# Substitutions in a nanobody directed at Csm2

The starting design is a 119-residue nanobody (VHH), modeled against a largely helical surface of the CRISPR system Cms protein Csm2 from Alicyclobacillaceae. All structures and effects on binding described here are computed, and none has been tested experimentally.

Target sequence: MTQPPRQDKNGSSAGPNASRPQSRPAPTYNNGYSSAYLAKGYYTDDSKKQIRREIIVEDAERIAHALFSKKMTSTTLYRFFNILRVAYDQLQADKKRDFRAVVNKIDILEPEAKKAVQRDVAPHMFFNFIRDNVRLARQGEENLRAFLRHYQSVICYFPENKKN

Starting nanobody: QVQLVESGGGLVQPGGSLRLSCAASGSNFSFTNMGWYRQAPGEQRESVASMWLGRMIFYADSVKGRFTISRDNAKNTVALQMNSLKPEDTAVYYCHAEYWGTTEDLSYWGQGTQVTVSS

Folding the sequences together gives this model.
């Protein structure tokens, strides 16, 4: 359950500790999402030739169903895929393949997802999904491609919706 | 091997229409995505329209409402219907296709076809 704006910190109540950094709640498997699945990155090893099966299959299916159960629509899901795809396509079109030129297009997904949650067109779980994956995807072309493949799998497992 | 062959380019007046077609030959697989890029003189190549997983369609903002991409999934053929053409649509248009497999990622480009919109 996402928290509404609260007093910005879980500061200690024992004394003046107003500058203590607020700890973020860790993502959990509550409703099928946790950042734990990304701990080893996307690939089976450092050659980055093979995406881990669980990223493409088990984790993607779990995330898709959880998003669906939280009323995510395919329209919003596809819109964010499109933002990510634009960054990828720009990199493919660029003869220099300058990844730094597309990093800002990847990074924008996070504030866009926050806005989508604030406007009630995406569940908070979707923001967590985007934030955690952007952290990896912004690191380089291989991780950007892996996020696209992961996202495609999420789309493939997203139940066909008769409404929304 | 796999070859992408574009057709349908040419010279047209502003407001006119053209239909580009791209046929893939030599492949035994369905592409993950197919689409069109364009490059105008002195500019970077840019994505124009694409179809992913045979059903997700995307357009550049500059062509939405004027261009329509379609795909024959059985034939790995993609077409671009371009209506209400403007001088700024003048470019070489390239067909692009990718296959993202379990053990390999493959990317193919056509040779390009010129589209010129001139009064």
């Amino acid at each position: 359950m996402t928290q509404p704006p609260r007093q910005d910190k879980n500061g200690s109540s024992a004394g003046p500790n107003a500058s203590r950094p607020q700890s973020r709640p860790a993502p959990t498997y509550n409703n099928g999402y946790s950042s734990a699945y990304l701990a080893k990155g996307y690939y089976t090893d450092d050659s980055k030739k093979q995406i881990r099966r669980e990223i493409i299959v088990e984790d993607a299916e779990r995330i898709a169903h959880a998003l669906f159960s939280k009323k995510m629509t395919s329209t919003t899901l596809y819109r964010f895929f499109n933002i990510l795809r634009v960054a990828y396509d720009q990199l493919q079109a660029d003869k220099k393949r300058d990844f730094r030129a597309v990093v800002n297009k990847i990074d924008i997904l996070e504030p866009e997802a926050k806005k989508a949650v604030q406007r009630d067109v995406a569940p908070h779980m979707f923001f967590n999904f985007i934030r955690d994956n952007v952290r990896l995807a912004r690191q380089g072309e291989e991780n950007l491609r892996a996020f696209l493949r992961h996202y495609q799998s999420v789309i493939c497992y997203f139940p066909e919706n008769k409404k929304n | 091997q796999v070859q992408l062959v574009e057709s349908g380019g040419g010279l047209v007046q502003p407001g006119g229409s053209l239909r580009l077609s791209c046929a893939a030959s030599g492949s035994n697989f369905s592409f993950t995505n197919m689409g069109w890029y364009r490059q105008a003189p002195g500019e970077q190549r840019e994505s124009v329209a694409s179809m992913w997983l045979g059903r997700m369609i995307f357009y550049a903002d500059s062509v939405k409402g004027r261009f329509t991409i379609s795909r024959d999934n059985a034939k790995n053929t993609v077409a671009l219907q371009m209506n209400s053409l403007k001088p700024e649509d003048t470019a070489v248009y390239y067909c692009h296709a990718e296959y993202w497999g379990t053990t390999e990622d493959l990317s193919y480009w056509g040779q390009g076809t010129q589209v010129t919109v001139s009064s």

Numbering is sequential along each chain and follows no antibody scheme. The nanobody's CDR2 residues W52, L53, M56 and F58 cover target Y78, F81, N82, R85, Y88, Q152 and I155. In CDR3, E98 hydrogen-bonds to target Y88, W100 lies beside the target helix bearing R145 and R149, and D105 forms salt bridges with those arginines. Framework residues Y37, R45 and S47 meet target D89 and A93.

## Round 1: R55V

Binder R55, in CDR2, only grazes target Y78 and I155. The model indicates that R55V leaves the interface about as strong as before. Valine makes no persistent contact, and the arginine probably contributes little in this design. The starting design remains the current lead.

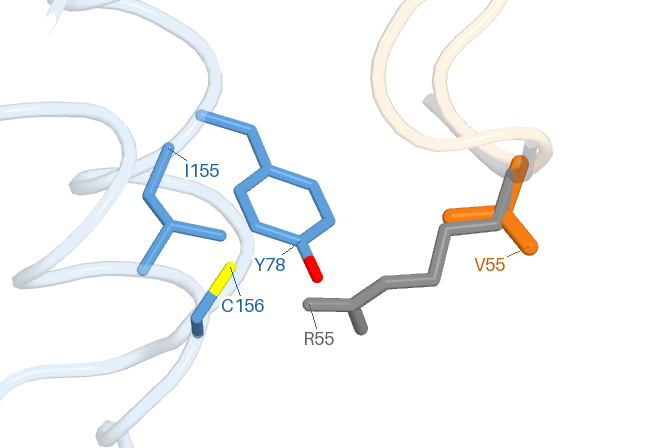
R55V near target Y78, I155 and C156, with the old side chain in gray, the new one in orange and target residues in blue. Throughout, dashed lines are the polar contacts of just the one model drawn; the text goes by what most predictions agree on, which may be fewer bonds.

## Round 2: W100N

Binder W100, in CDR3, rests against target Y88, R145, L148, R149 and Q152. The predicted effect of W100N on affinity is beneficial, and it is carried forward.

Asparagine keeps contact with R149 and hydrogen-bonds to Q152. Binder W52 now reaches target L148, while binder D105 loses its salt bridge with R145. A compact polar residue may suit this partly polar site better than a bulky ring, despite touching less of it.

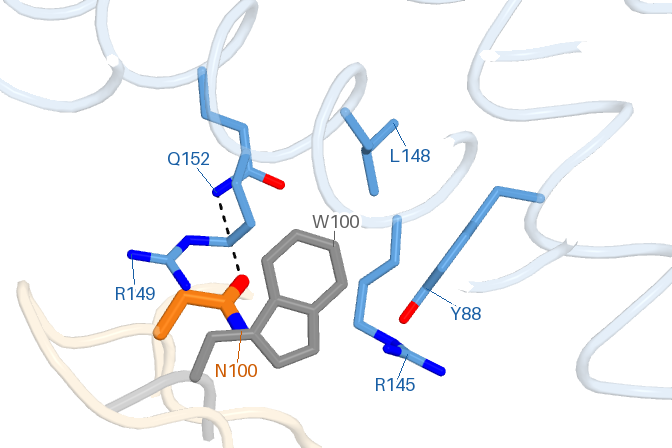
W100N with target Y88, R145, L148, R149 and Q152.

## Round 3: D105W

Binder D105, in CDR3, contacts target R145 and R149 and forms a salt bridge with the latter. With D105W, the computed binding shows essentially no change.

Tryptophan hydrogen-bonds to target Y88 and lies against Y88, R145 and L148. Binder N100 gains a backbone hydrogen bond to R149, but binder W52 loses L148. The new contacts appear only to offset those surrendered, and D105 stays.

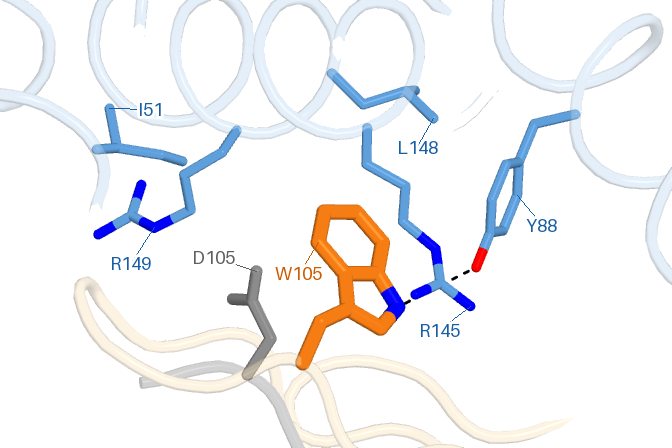
D105W with target I51, Y88, R145, L148 and R149.

## Round 4: N100L

Binder N100 touches target R149 and hydrogen-bonds to Q152. The modeled verdict on N100L is greatly reduced binding, so asparagine is kept.

Leucine still touches R149 but cannot make the hydrogen bond. The pose shifts: binder R55 reaches target I155, F158 and E160, while the framework loses hydrogen bonds to D89 and A93. Since leucine and asparagine are similar in size, polarity seems to matter here.

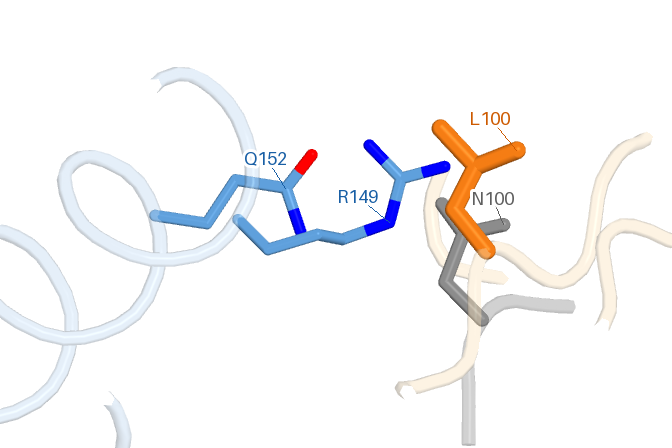
N100L near target R149 and Q152, with the old binder superimposed on the new pose.

## Round 5: W52F

Binder W52, in CDR2, spans target F81, R85, Y88, L148 and Q152. Following W52F, the target is expected to be bound far more weakly than by the current lead, which is retained.

Phenylalanine reaches only F81 and R85. The nanobody moves and loses framework contacts with target D89 and A93, although binder D105 regains its salt bridge with R145. The larger indole is probably needed to bridge these target helices.

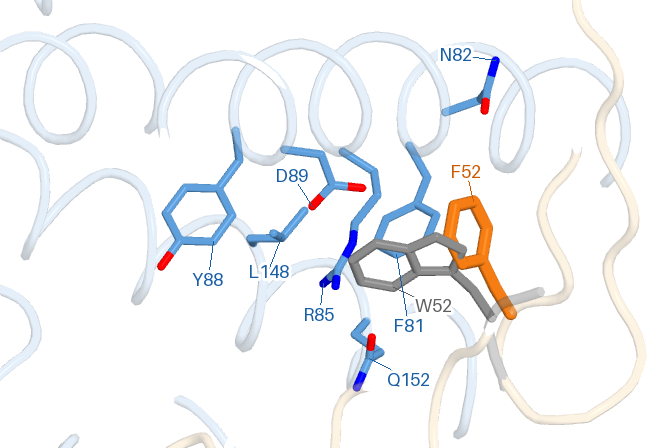
W52F with target F81, N82, R85, Y88, D89, L148 and Q152.

## Round 6: F58W

Binder F58, in CDR2, sits against target F81, N82 and R85. The model suggests that F58W weakens the interface severely, and it is not adopted.

Tryptophan retains only R85, and the hydrogen bonds from binder R45 and S47 to target A93 and D89 disappear. The site seems to depend on ring shape, with no reward for extra bulk.

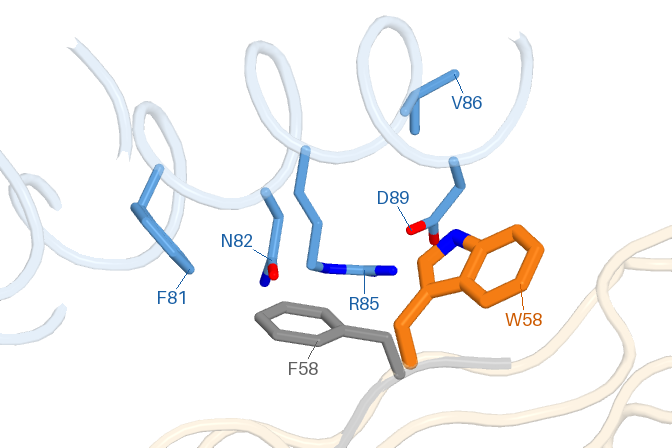
F58W with target F81, N82, R85, V86 and D89.

## Round 7: G101S

Binder G101, in CDR3, makes a backbone hydrogen bond to target R149. The expected effect of G101S on affinity is favorable, and the current lead becomes W100N+G101S.

Serine has no lasting target contact, and binder D105 loses its close packing with R149. The contacts therefore do not explain the gain, although replacing glycine could restrain the loop.

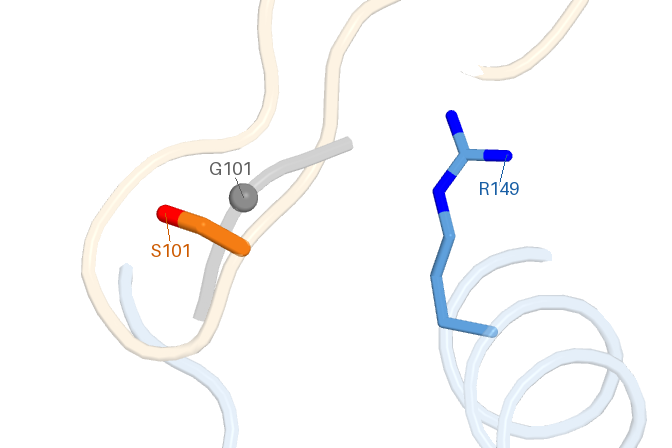
G101S beside target R149.

## Round 8: N100E

In the current lead, binder N100 leans against target R149. The predicted change for N100E is a decrease in binding, and N100 stays.

Glutamate holds no stable contact, despite the nearby positive charge. Together with the tryptophan and leucine results, this suggests a preference for a short, neutral, polar side chain.

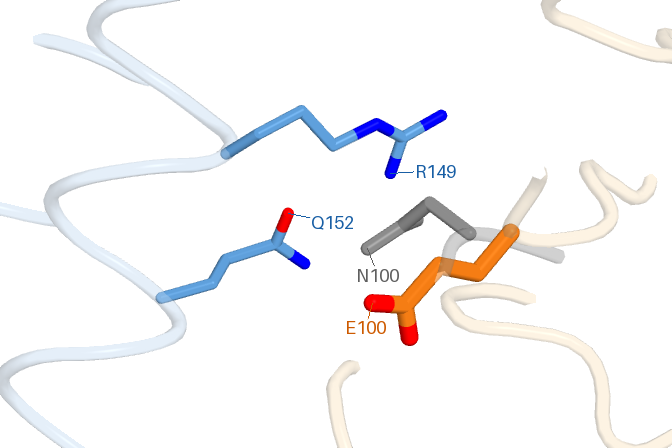
N100E with target R149 and Q152.

## Round 9: S50D

Binder S50, in CDR2, lies just within reach of target R85 and D89. The computed verdict on S50D is sharply reduced binding, so it is discarded.

Aspartate forms a salt bridge with R85 but also sits close to the negative D89. The pose changes, bringing binder E98 near D89 as well and pulling the framework from target A93. Repulsion plausibly outweighs both the salt bridge and new contacts with target Q50 and E160.

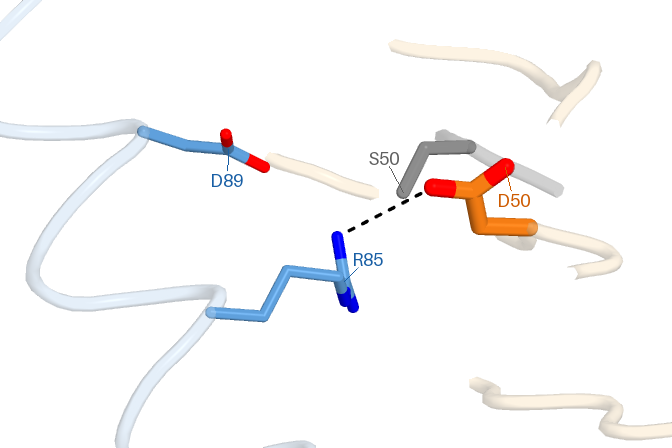
S50D with target R85 and D89.

## Round 10: S107P

Binder S107, in CDR3, brushes target Q92. After S107P, the target is predicted to be held less well than by the current lead, and serine is retained.

Proline is equally peripheral, but the pose shifts. Binder E98 loses a hydrogen bond to Q92, and binder N100 leaves target R149. Proline's constrained backbone may disturb the loop that positions them.

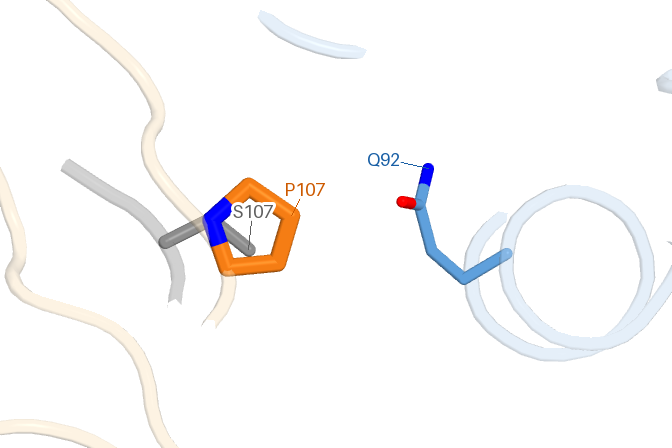
S107P beside target Q92.

## Round 11: N33E

Binder N33, in CDR1, makes marginal contact with target R149. According to the model, N33E weakens the interface, and the current lead stands.

Glutamate finds no consistent partner. Binder R55 gains contacts with target I155, F158 and E160, while binder Y37 and R45 lose A93. As at position 100, an acid placed near R149 does not produce a salt bridge.

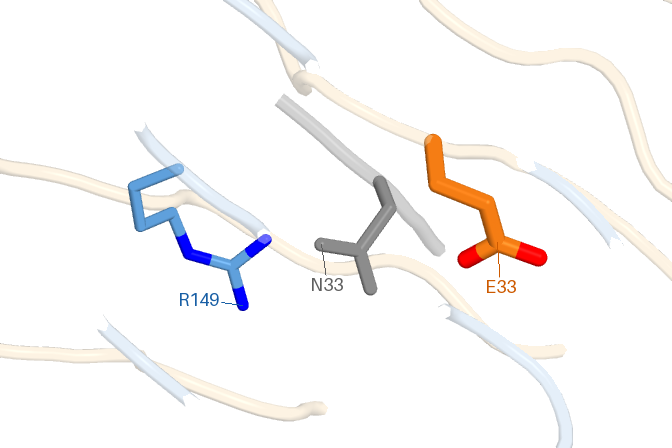
N33E near target R149.

## Round 12: T102V

Binder T102, in CDR3, touches target I56 and hydrogen-bonds through its backbone to target Q50. The modeled effect of T102V on affinity is beneficial, making W100N+G101S+T102V the current lead.

Valine preserves the backbone bond and rests against target R53 instead. Binder N33 gains a hydrogen bond to target Q152 and binder D105 packs with R149 again, while binder E98 loses its bond to Q92. Exchanging a hydroxyl for a methyl may suit the aliphatic stem of R53 and help seat the loop.

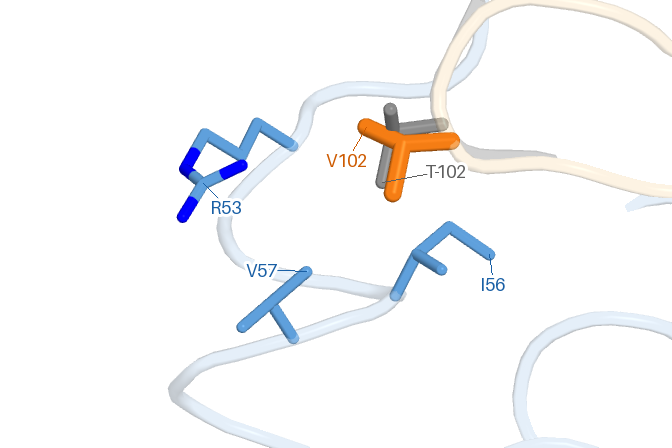
T102V with target R53, I56 and V57.

## Round 13: F58L

Binder F58 still covers target F81, N82 and R85. The computed change for F58L is a large decrease in binding, so phenylalanine stays.

Leucine touches only N82. Binder S101 gains a backbone hydrogen bond to target R149, but binder N33 loses Q152 and binder R45 loses A93. Both a larger ring and a smaller aliphatic group give up F81, suggesting a close fit for the phenyl ring.

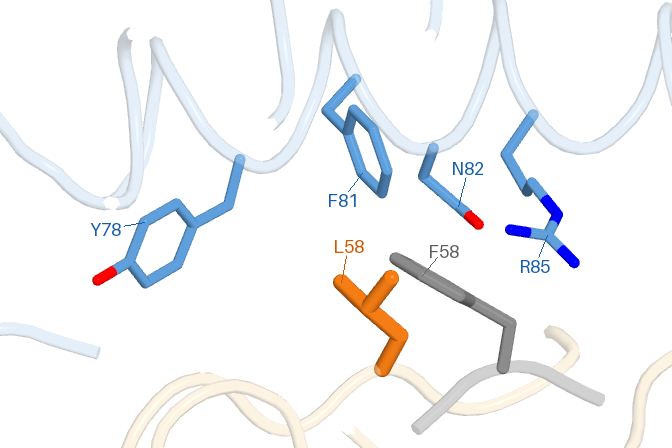
F58L with target Y78, F81, N82 and R85.

## Round 14: S107T

Binder S107 remains at the fringe of target Q92. The predicted verdict on S107T is reduced binding, and it is set aside.

Threonine makes no sustained contact, and hydrogen bonds from binder N33 to target Q152 and from binder S47 to target D89 are lost. As with proline, the cost appears indirect, perhaps through loop geometry.

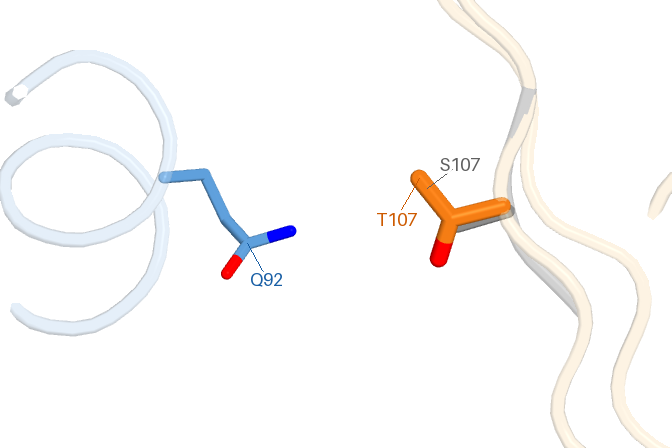
S107T beside target Q92.

## Round 15: T32I

Binder T32, in CDR1, lightly touches target Q152. Following T32I, the target is expected to be bound much less well than by the current lead, which is kept.

Isoleucine is just as marginal, yet binder N33, V102 and D105 lose contacts with target Q152, Q50 and R149, respectively. The local contact does not explain so large an effect; the larger nonpolar group may unsettle the neighboring loops.

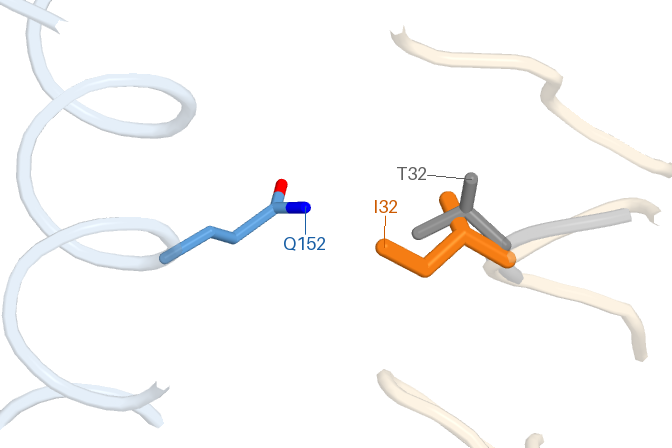
T32I beside target Q152.

## What the predictions favor

The best design is W100N+G101S+T102V. Its interface is modeled with confidence, and its predicted binding is far better than that of the starting design.

Final nanobody: QVQLVESGGGLVQPGGSLRLSCAASGSNFSFTNMGWYRQAPGEQRESVASMWLGRMIFYADSVKGRFTISRDNAKNTVALQMNSLKPEDTAVYYCHAEYNSVTEDLSYWGQGTQVTVSS

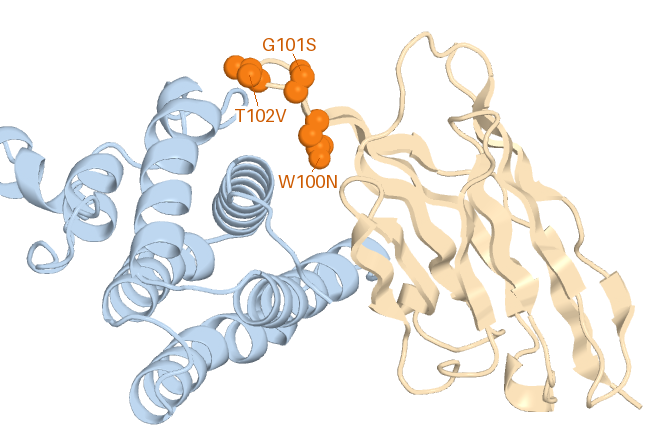
The final complex, with the target in pale blue, the binder in pale orange and side chains that differ from the start as orange spheres.

The predictions favor an aromatic core in CDR2: tryptophan at binder position 52 to span target F81, R85, Y88, L148 and Q152, and phenylalanine at 58 against F81, N82 and R85. In CDR3 they favor asparagine at 100, beside target R149 and Q152, serine over glycine at 101, and valine at 102 against target R53.

Around this core, binder N33 hydrogen-bonds to target Q152, and binder E98 and D105 pair with the target's R145/R149 patch, although tryptophan can stand in for D105. Binder Y37, R45 and S47 hold target D89 and A93, contacts that erode in many of the designs predicted to be weaker.

The models argue against resizing the aromatics at binder positions 52 and 58, placing an acid near target D89, and adding glutamate at binder position 33 or 100 merely because an arginine is close. They also disfavor a large or nonpolar residue at 100, and bulkier replacements for binder T32 and S107, which appear to matter despite their slight contact with the target.